The target was rubrerythrin from Rhodobacterales.

Target sequence: MSQPDQTYLAKLLLYYEEEIEGEAYFEGLARRFPDPAQHKRLMLLAQVERHAAAGVAPLVAQYALSPRSVESLTASGHEQARRAPGTWAGLLDEMNRTYPAYLAAFEALEAMGPEADQPRLRFLTGHEVAALEYLALENTGDAQSYAPLERYLASAPVLA

Starting minibinder: RSRRDLSFFEQDYSREFWVRVYKAIAARLGYRGSGSRDDRSRREFWRAFLAFFREQYEREFER

Computed backbone of the complex, before any changes:
């Protein structure tokens, strides 16, 4: 009788799936941006999505949740990448417009989750903080804008 | 609902506006963005950024 709230489990699953989809999205974008610095940043963003998904995958398994297939999520991410802005400036504008709101969504998920899940949920939220830090550096022209992404990739959930 | 369906900023705004807001709140709170701060402090900053950004956005774009 220790099942968490069904709304929590549905959002946990959905957000896990969206990280897999997001990895494919950034990989698909990277193929459209041949400039080495832009390509590197997009591939790091893809790896950040994958790292975040890996951090919460044990919860998905623990609750026996059933994600959509990786093939389906990958196809969706690639389709979104094909429709994304075709210029670097346009891509940054879209991210600047959308990413601040994502933080609130991940924090709302934390508020629904049981205490035992919090280390992994905080790790999931951490990838959004890393993306915002990246955007701040990218928007202000810092040549090492990718550094917050690399720091996140070197991190892991802080388990008790 | 997908997090990708969330709409916080309904109107386009320039990168210059985003940067101006970011620099103002970062200076006010002493945020460096270097990753030398603990995770709680970083999350508190970005939470403050979001609140401040919403306030500035409403002032600039909602008459």
């Amino acid at each position: 009788m220790s099942q968490p709230d069904q709304t929590y489990l549905a959002k946990l699953l959905l957000y896990y799936e969206e990280e897999i989809e997001g990895e494919a999205y950034f990989e698909g974008l990277a193929r459209r941006f041949p400039d080495p610095a832009q390509h590197k940043r997009l591939m790091l963003l893809a790896q950040v999505e994958r790292h975040a998904a890996a951090g919460v995958a044990p919860l998905v398994a623990q609750y026996a949740l059933s994600p959509r297939s990786v093939e389906s999520l990958t196809a969706s991410g690639h389709e979104q990448a094909r429709r994304a802005p075709g210029t670097w400036a346009g891509l940054l504008d879209e991210m600047n417009r959308t990413y601040p709101a994502y933080l609130a969504a991940f924090e709302a998920l934390e508020a629904m989750g049981p205490e035992a899940d919090q280390p992994r949920l905080r790790f999931l939220t951490g990838h959004e903080v890393a993306a915002l830090e990246y955007l701040a550096l990218e928007n202000t022209g810092d040549a090492q804008s990718y550094a917050p992404l690399e720091r996140y990739l070197a991190s892991a959930p802080v388990l008790a | 609902r997908s997090r990708r369906d969330l709409s916080f900023f309904e109107q386009d705004y320039s990168r210059e506006f985003w940067v101006r807001v970011y620099k103002a709140i970062a200076a006010r709170l002493g945020y460096r963005g270097s990753g030398s701060r603990d995770d709680r402090s970083r999350r508190e900053f970005w939470r403050a950024f979001l609140a401040f950004f919403r306030e500035q956005y409403e002032r600039e774009f909602e008459r």

All structures and binding outcomes here were computed predictions, and none came from an experiment.

## Mutant 1

R1Y/R4Y/R42K/F49Y was predicted to weaken binding, so the starting design remained the current lead. Binder R42 had lain against target V129 and formed a salt bridge with E133, whereas lysine, despite its matching charge, held neither. The tyrosines at positions 1 and 4 found no stable partners, and as the pose shifted, binder residue 49 moved from target P100 to A136.

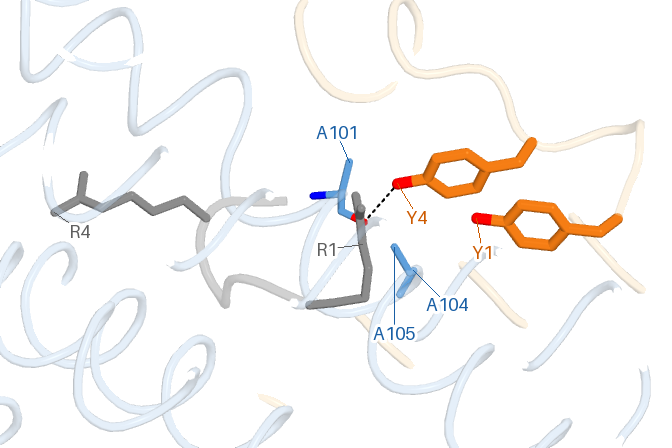
R1Y and R4Y near target A101, A104 and A105, with the old binder overlaid on the new pose, old side chains gray, new ones orange and target residues blue. Here and below, any dashes link polar atoms that lie close in one sampled model; a bond that most other predictions lack is treated as absent in the text.

## Mutant 2

R4T/R15Y gave a large predicted loss and was dropped. Binder R4 had only grazed the target, but R15, in the first helix, had paired with target D93 and hydrogen-bonded to N139 and the A89 backbone. Tyrosine cannot supply that positive charge, a possible reason why the mutant could not be placed reliably.

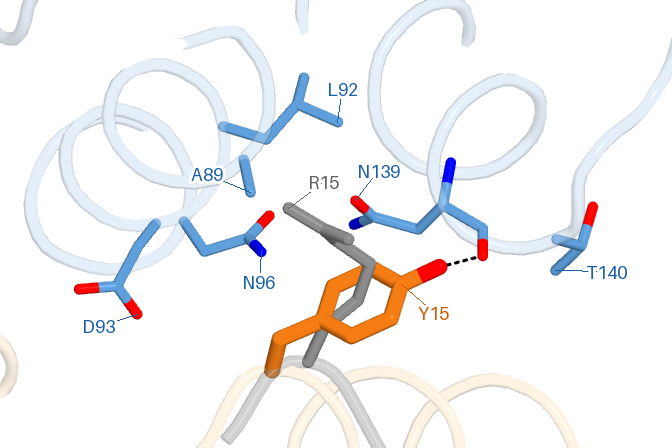
R15Y with target A89, L92, D93, N96, N139 and T140.

## Mutant 3

With S2N/Y31Q/S34P/R42E, predicted affinity decreased sharply, and the lead stood. Binder S2 had hydrogen-bonded to target E18, while Y31 and R42 had both engaged target E133. Glutamate at position 42 would put like charges together there, although without a dependable pose repulsion remained an inference.

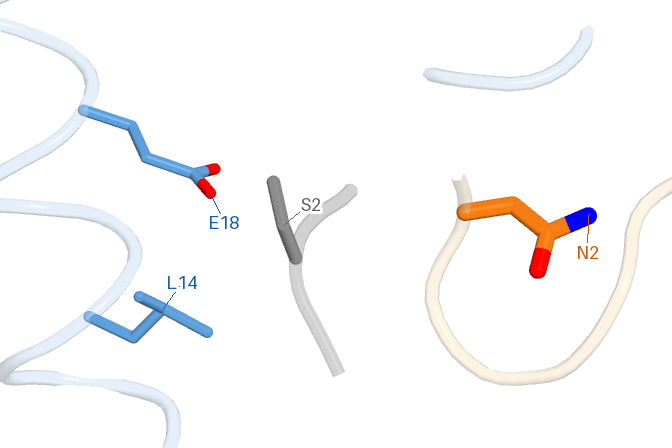
S2N near target L14 and E18, with the mutant overlaid on the earlier pose.

## Mutant 4

Predicted binding was far weaker for F8L/R15K/R43H/W46Y, which was set aside. Every mutation altered a contact: binder F8 had touched target A101, R15 had paired with D93, R43 had bridged E107 and E110, and W46 had covered L132, E133 and A136. Smaller side chains might have fallen short of these partners, but no credible complex emerged to show which.

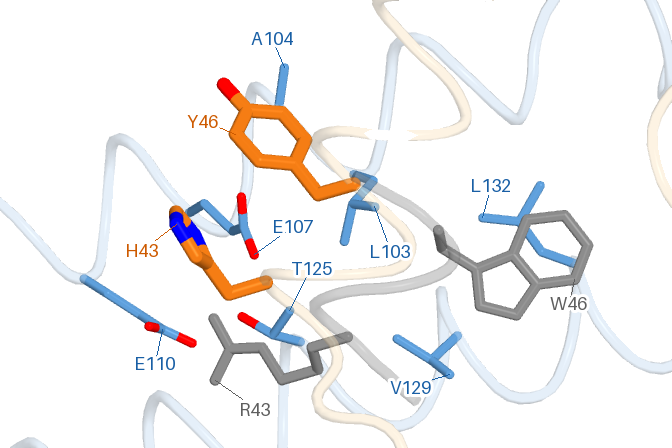
W46Y and R43H among target L103, E107, E110 and L132, with the mutant overlaid on the earlier pose.

## Mutant 5

R4H/R15Y was predicted to weaken binding greatly and was not kept. As in mutant 2, the binder's position was unresolved. The shared R15Y, which removed the charge facing target D93, was the natural suspect, though both mutants had also given up binder R4.

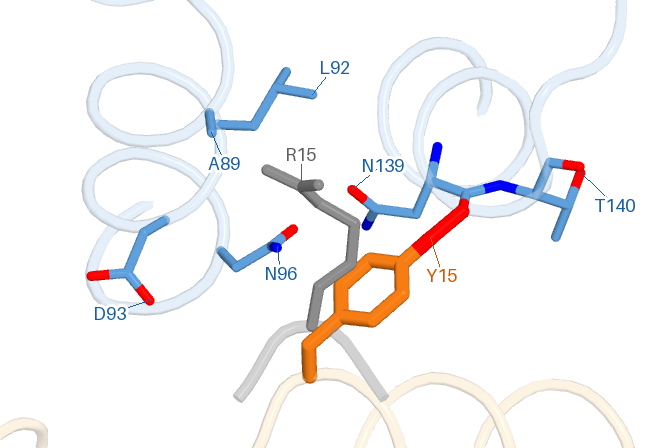
R15Y beside target D93, N139 and their neighbors.

## Mutant 6

F9L/V19S/S34D/R43N brought a large predicted loss, leaving the lead unchanged. The short, neutral asparagine lost binder R43's salt bridges to target E107 and E110, and serine only skimmed target N139 and T140, where V19 had rested. Positions 9 and 34 stayed peripheral. The pose also moved, breaking the pairing of binder D12 with target R97.

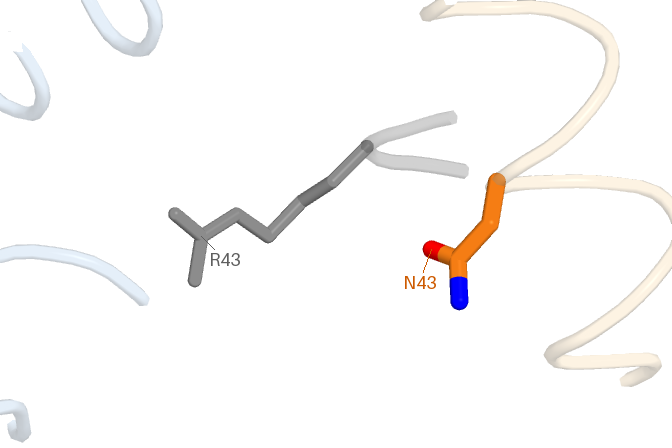
R43N, with the old binder overlaid on the new pose and no target residue close enough to be drawn.

## Mutant 7

For F9Y/D39F, predicted affinity increased, and both mutations entered the current lead. Binder D39, in the second helix, had lacked a stable partner, whereas phenylalanine lay across target T125, G126 and V129. Glycine leaves room for a ring to approach a helix closely, and valine offers it a nonpolar edge.

Binder Y9, like F9, only brushed target R97, making F39 the likelier contributor, though it was not tested alone. The pose shifted too: binder R1 reached target E19, Y25 and F26, while R3 left Y15 and E18.

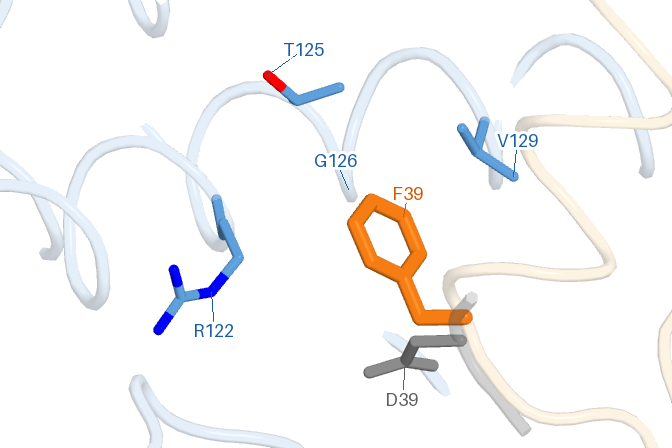
D39F with target R122, T125, G126 and V129.

## Mutant 8

R4S/S34R weakened predicted binding relative to the new lead and was discarded. Binder R4 had by then formed a salt bridge with target E18, which serine exchanged for a backbone hydrogen bond. Binder residue 34 left target E133 to touch L137 and pair with D142. That new bridge apparently did not offset the losses, which included binder F8's packing against target R97.

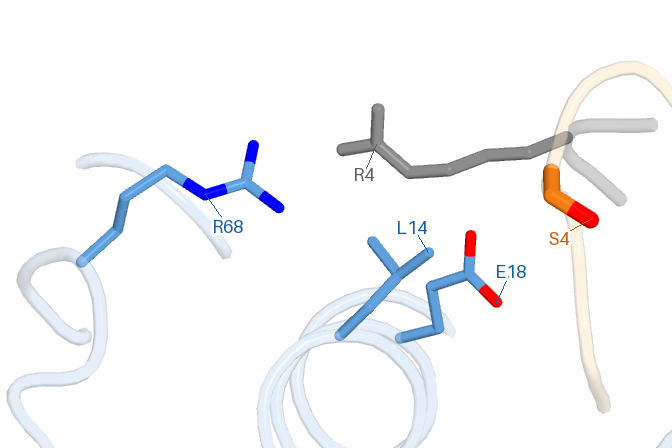
R4S near target L14, E18 and R68.

## Mutant 9

Predicted affinity fell steeply with S2D/K23V/R47I/L50Y, so mutant 7 remained the lead. No trustworthy pose was obtained. Aspartate brought a negative charge to where binder S2 had hydrogen-bonded with target E18, and isoleucine could not replace R47's salt bridge to E107. Both plausibly suited these acidic sites poorly, and tyrosine added bulk where binder L50 had met target P100.

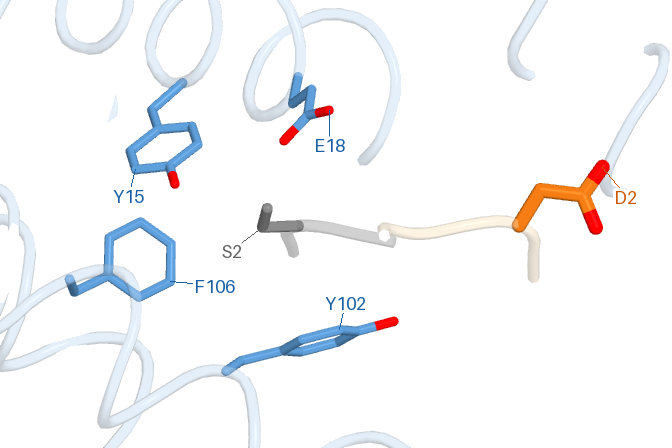
S2D near target Y15, E18, Y102 and F106, with the mutant overlaid on the earlier pose.

## Mutant 10

S2T/L6F/Y22R/R43Y was predicted to bind much more weakly and went no further. Binder S2 and L6 had touched target Y102, Y22 had covered A136, and R43 had paired with E107 and E110. The mutant offered a charge to the alanine and a neutral ring to the glutamates, both possible mismatches, but its placement was too uncertain to tell.

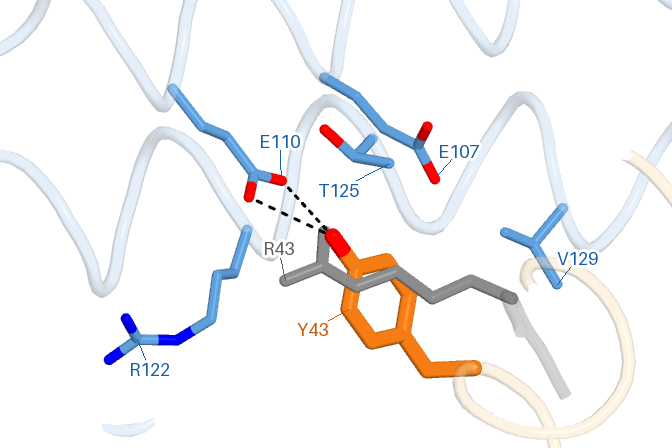
R43Y with target E107, E110, R122, T125 and V129.

## Mutant 11

A large predicted loss followed Y13Q/R42Y, and neither mutation was retained. Binder Y13 had rested against target N96 and R97 and hydrogen-bonded to their backbone, while R42 had paired with E133. Losing that packing or that charge could have contributed, but there was no reliable complex to distinguish them.

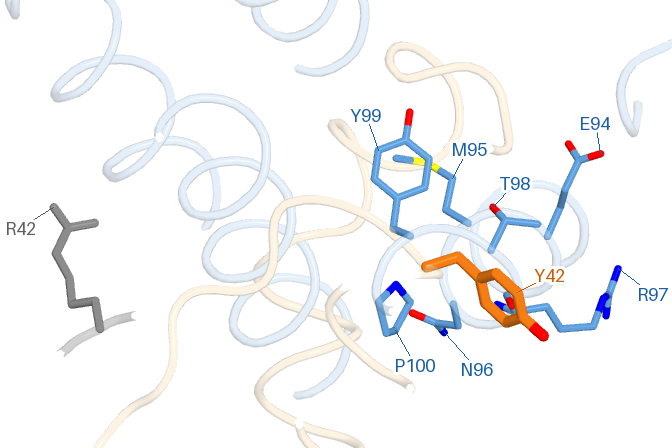
R42Y near target residues E94 to P100, with the mutant overlaid on the earlier pose.

## Mutant 12

R3L/F39S sharply decreased predicted affinity, and the lead held. Leucine lost binder R3's salt bridge to target E21 and hydrogen bond to Q80, while serine abandoned the T125, G126 and V129 patch. Binder R1 also let go of target E19, F26 and H127. The result fitted a useful role for F39, but the amino terminus had been disrupted at the same time.

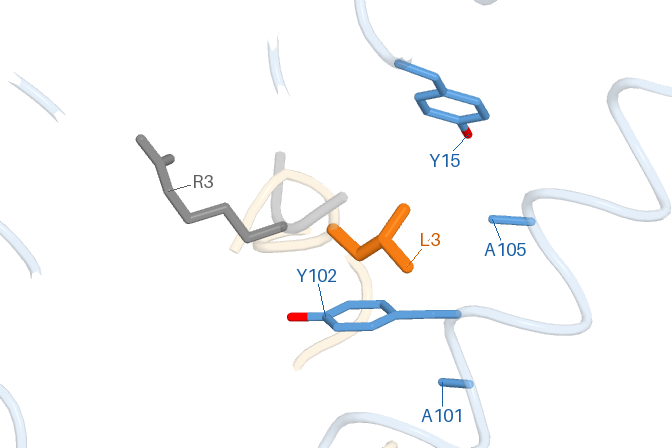
R3L near target Y15, A101, Y102 and A105, with the old binder overlaid on the new pose.

## Mutant 13

R3E/R42M made predicted binding far weaker and was rejected. The binder's arginines had paired with target E21 and E133, respectively. Reversing one charge and neutralizing the other probably cost both interactions, although the binder could not be located with confidence.

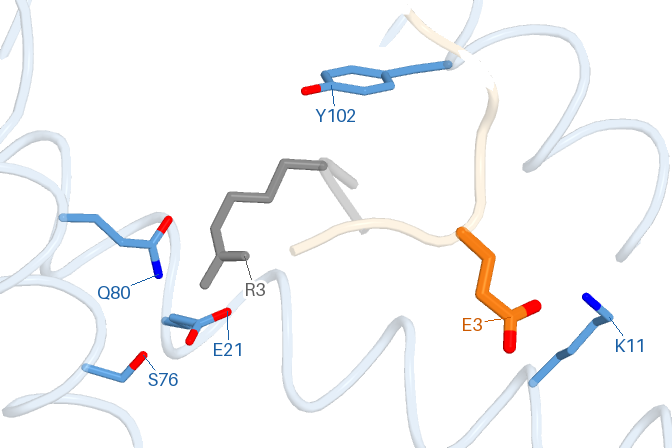
R3E near target K11, E21, Q80 and Y102, with the mutant overlaid on the earlier pose.

## Mutant 14

D12Q/R43L was predicted to weaken binding, leaving mutant 7 in place. Glutamine lost binder D12's salt bridge to target R97. Leucine at position 43 still touched target E107 and reached L103, but could not pair with E107 or E110. Nonpolar contact seemed not to compensate for the lost charges, though binder R1 also withdrew from target E19, Y25 and F26.

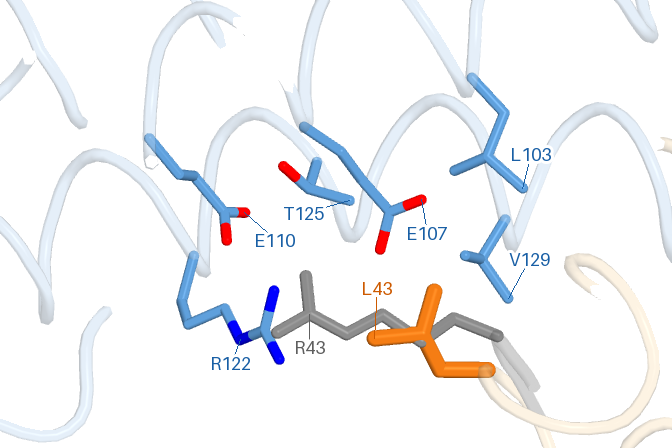
R43L with target L103, E107, E110 and their neighbors.

## Mutant 15

With R1M/L6P/F8E/G33V, the predicted loss was large, and the lead stayed. Binder R1 had lain against target Y25 and F26 and hydrogen-bonded to Q80, L6 had met Y102, and F8 had touched R97 and P100. G33 had no lasting contact. Proline's constrained backbone and the loss of the phenylalanine ring might have unsettled the amino-terminal loop, but no convincing pose emerged.

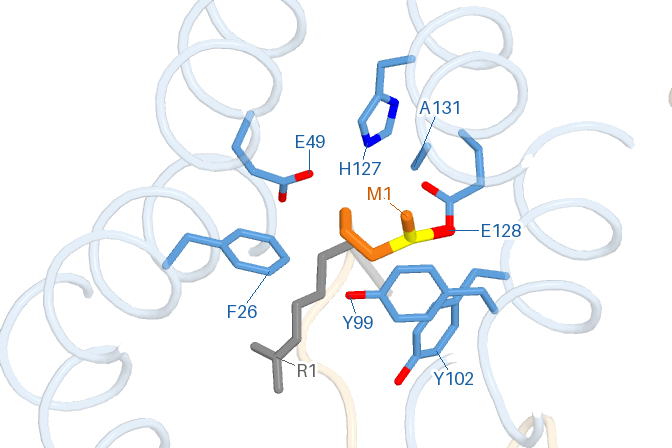
R1M among target F26, E49, Y102, H127 and their neighbors.

## Mutant 16

Predicted affinity decreased for Y13F/F39W/R43K/L50I, which was not carried forward. Binder W39 covered the same patch as F39, K43 preserved the bridges to target E107 and E110, and I50 added L103 to its P100 contact. Binder F13 still touched target N96 and R97 but lacked the hydroxyl that had bonded to their backbone. With so much preserved, the contacts did not clearly explain the loss.

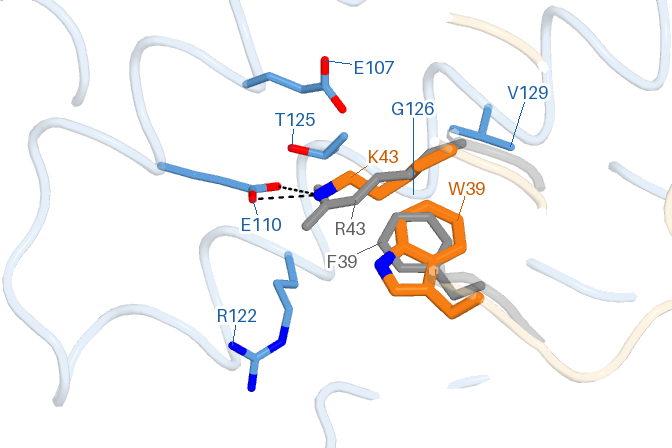
R43K and F39W with target E107, E110, R122, T125, G126 and V129.

## Mutant 17

S7P/Y13V/G33V/S36K was predicted to strengthen binding and became the current lead. Binder V33 met target E133 and L137, supplying nonpolar surface that glycine had lacked. V13 kept the packing against target N96 and R97 without tyrosine's hydrogen bonds, so those bonds were dispensable in this setting. Binder P7 only grazed target A101, and K36 found no partner.

The amino-terminal loop also rearranged, perhaps helped by proline's rigidity: binder R4 paired with target E21, D5 paired with K11, and R3 reached Y102, while F8 stopped packing against R97 and P100. No single mutation could be credited, and G33V had also been present in mutant 15.

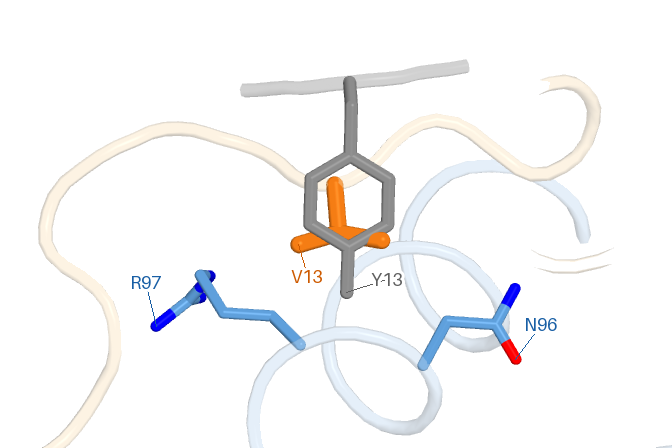
Y13V with target N96 and R97.

## Mutant 18

Against this lead, S2M/L6F/R43K/W46I gave far weaker predicted binding and was dropped. Binder S2 had been marginal, but L6 had fitted against target A101, Y102 and A105, and W46 had spanned L132, E133 and A136. Since lysine at position 43 had kept its salt bridges in mutant 16, crowding at position 6 or lost coverage at 46 seemed likelier causes. The uncertain pose left this open.

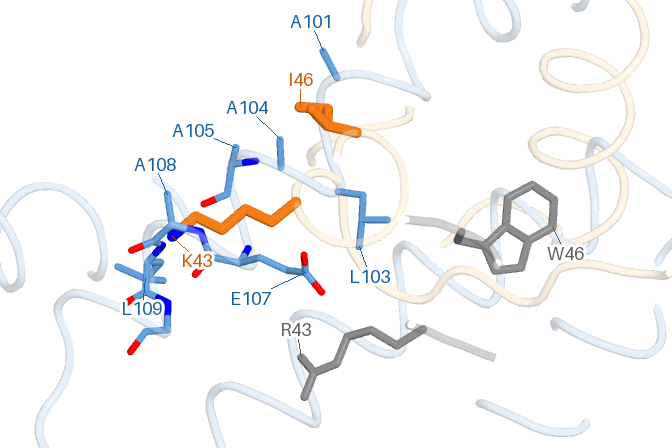
W46I and R43K near target L103, A104, E107 and E110, with the mutant overlaid on the earlier pose.

## Mutant 19

W18F/S34R produced a large predicted loss and was not adopted. Binder F18 touched the same target residues as tryptophan, N96, L135, A136 and N139, though with a smaller ring. Binder R34 again paired with target D142, while R1 lost Y25, F26 and E49. Thinner packing or the loosened terminus might have mattered, but the contacts did not readily explain the size of the drop.

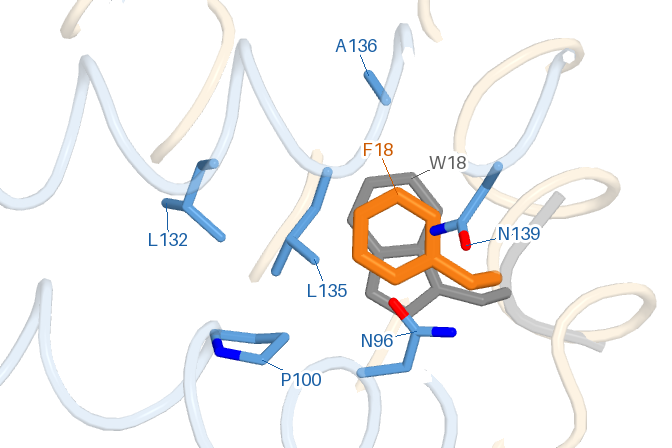
W18F with target N96, P100, L132, L135, A136 and N139.

## The final design

Mutant 17 was the best overall, carrying S7P/F9Y/Y13V/G33V/S36K/D39F. Its predicted binding was far stronger than that of the starting design, and its interface was modelled with confidence.

Final sequence: RSRRDLPFYEQDVSREFWVRVYKAIAARLGYRVSGKRDFRSRREFWRAFLAFFREQYEREFER

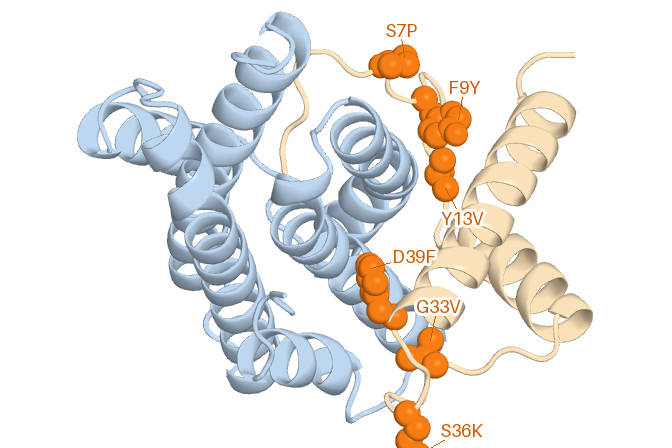
The final complex, with the target pale blue, the binder pale orange and side chains that differ from the start as orange spheres.

## What the predictions favored

The predictions favored broad nonpolar coverage of the target's helices. Tryptophans at binder positions 18 and 46, together with V19 and Y22, covered the surface from target L132 to T140, while binder F49, L50 and F53 gathered around target P100. Each predicted gain included a hydrophobic side chain at a previously idle position: phenylalanine at 39 against target T125, G126 and V129, and valine at 33 against E133 and L137. Binder position 13 could meet target N96 and R97 with as little as a valine.

The target's glutamates favored positive partners: binder R42 for E133, R43 and R47 for the E107 and E110 patch, and R3 and R4 for the E18 and E21 patch. In the same amino-terminal loop, binder R1 lay against target Y25 and F26, D5 paired with K11, and L6 and F8 met Y102. Binder R15 stayed against target N139, and every mutant that replaced it had a large predicted loss.

The predictions argued against neutralizing or reversing these arginines, shrinking the tryptophans, or putting a small polar residue at position 39. An extra salt bridge from binder position 34 to target D142 accompanied predicted losses both times it appeared. Because every mutant combined several mutations, these preferences were inferred from groups of changes and were not established for any residue alone.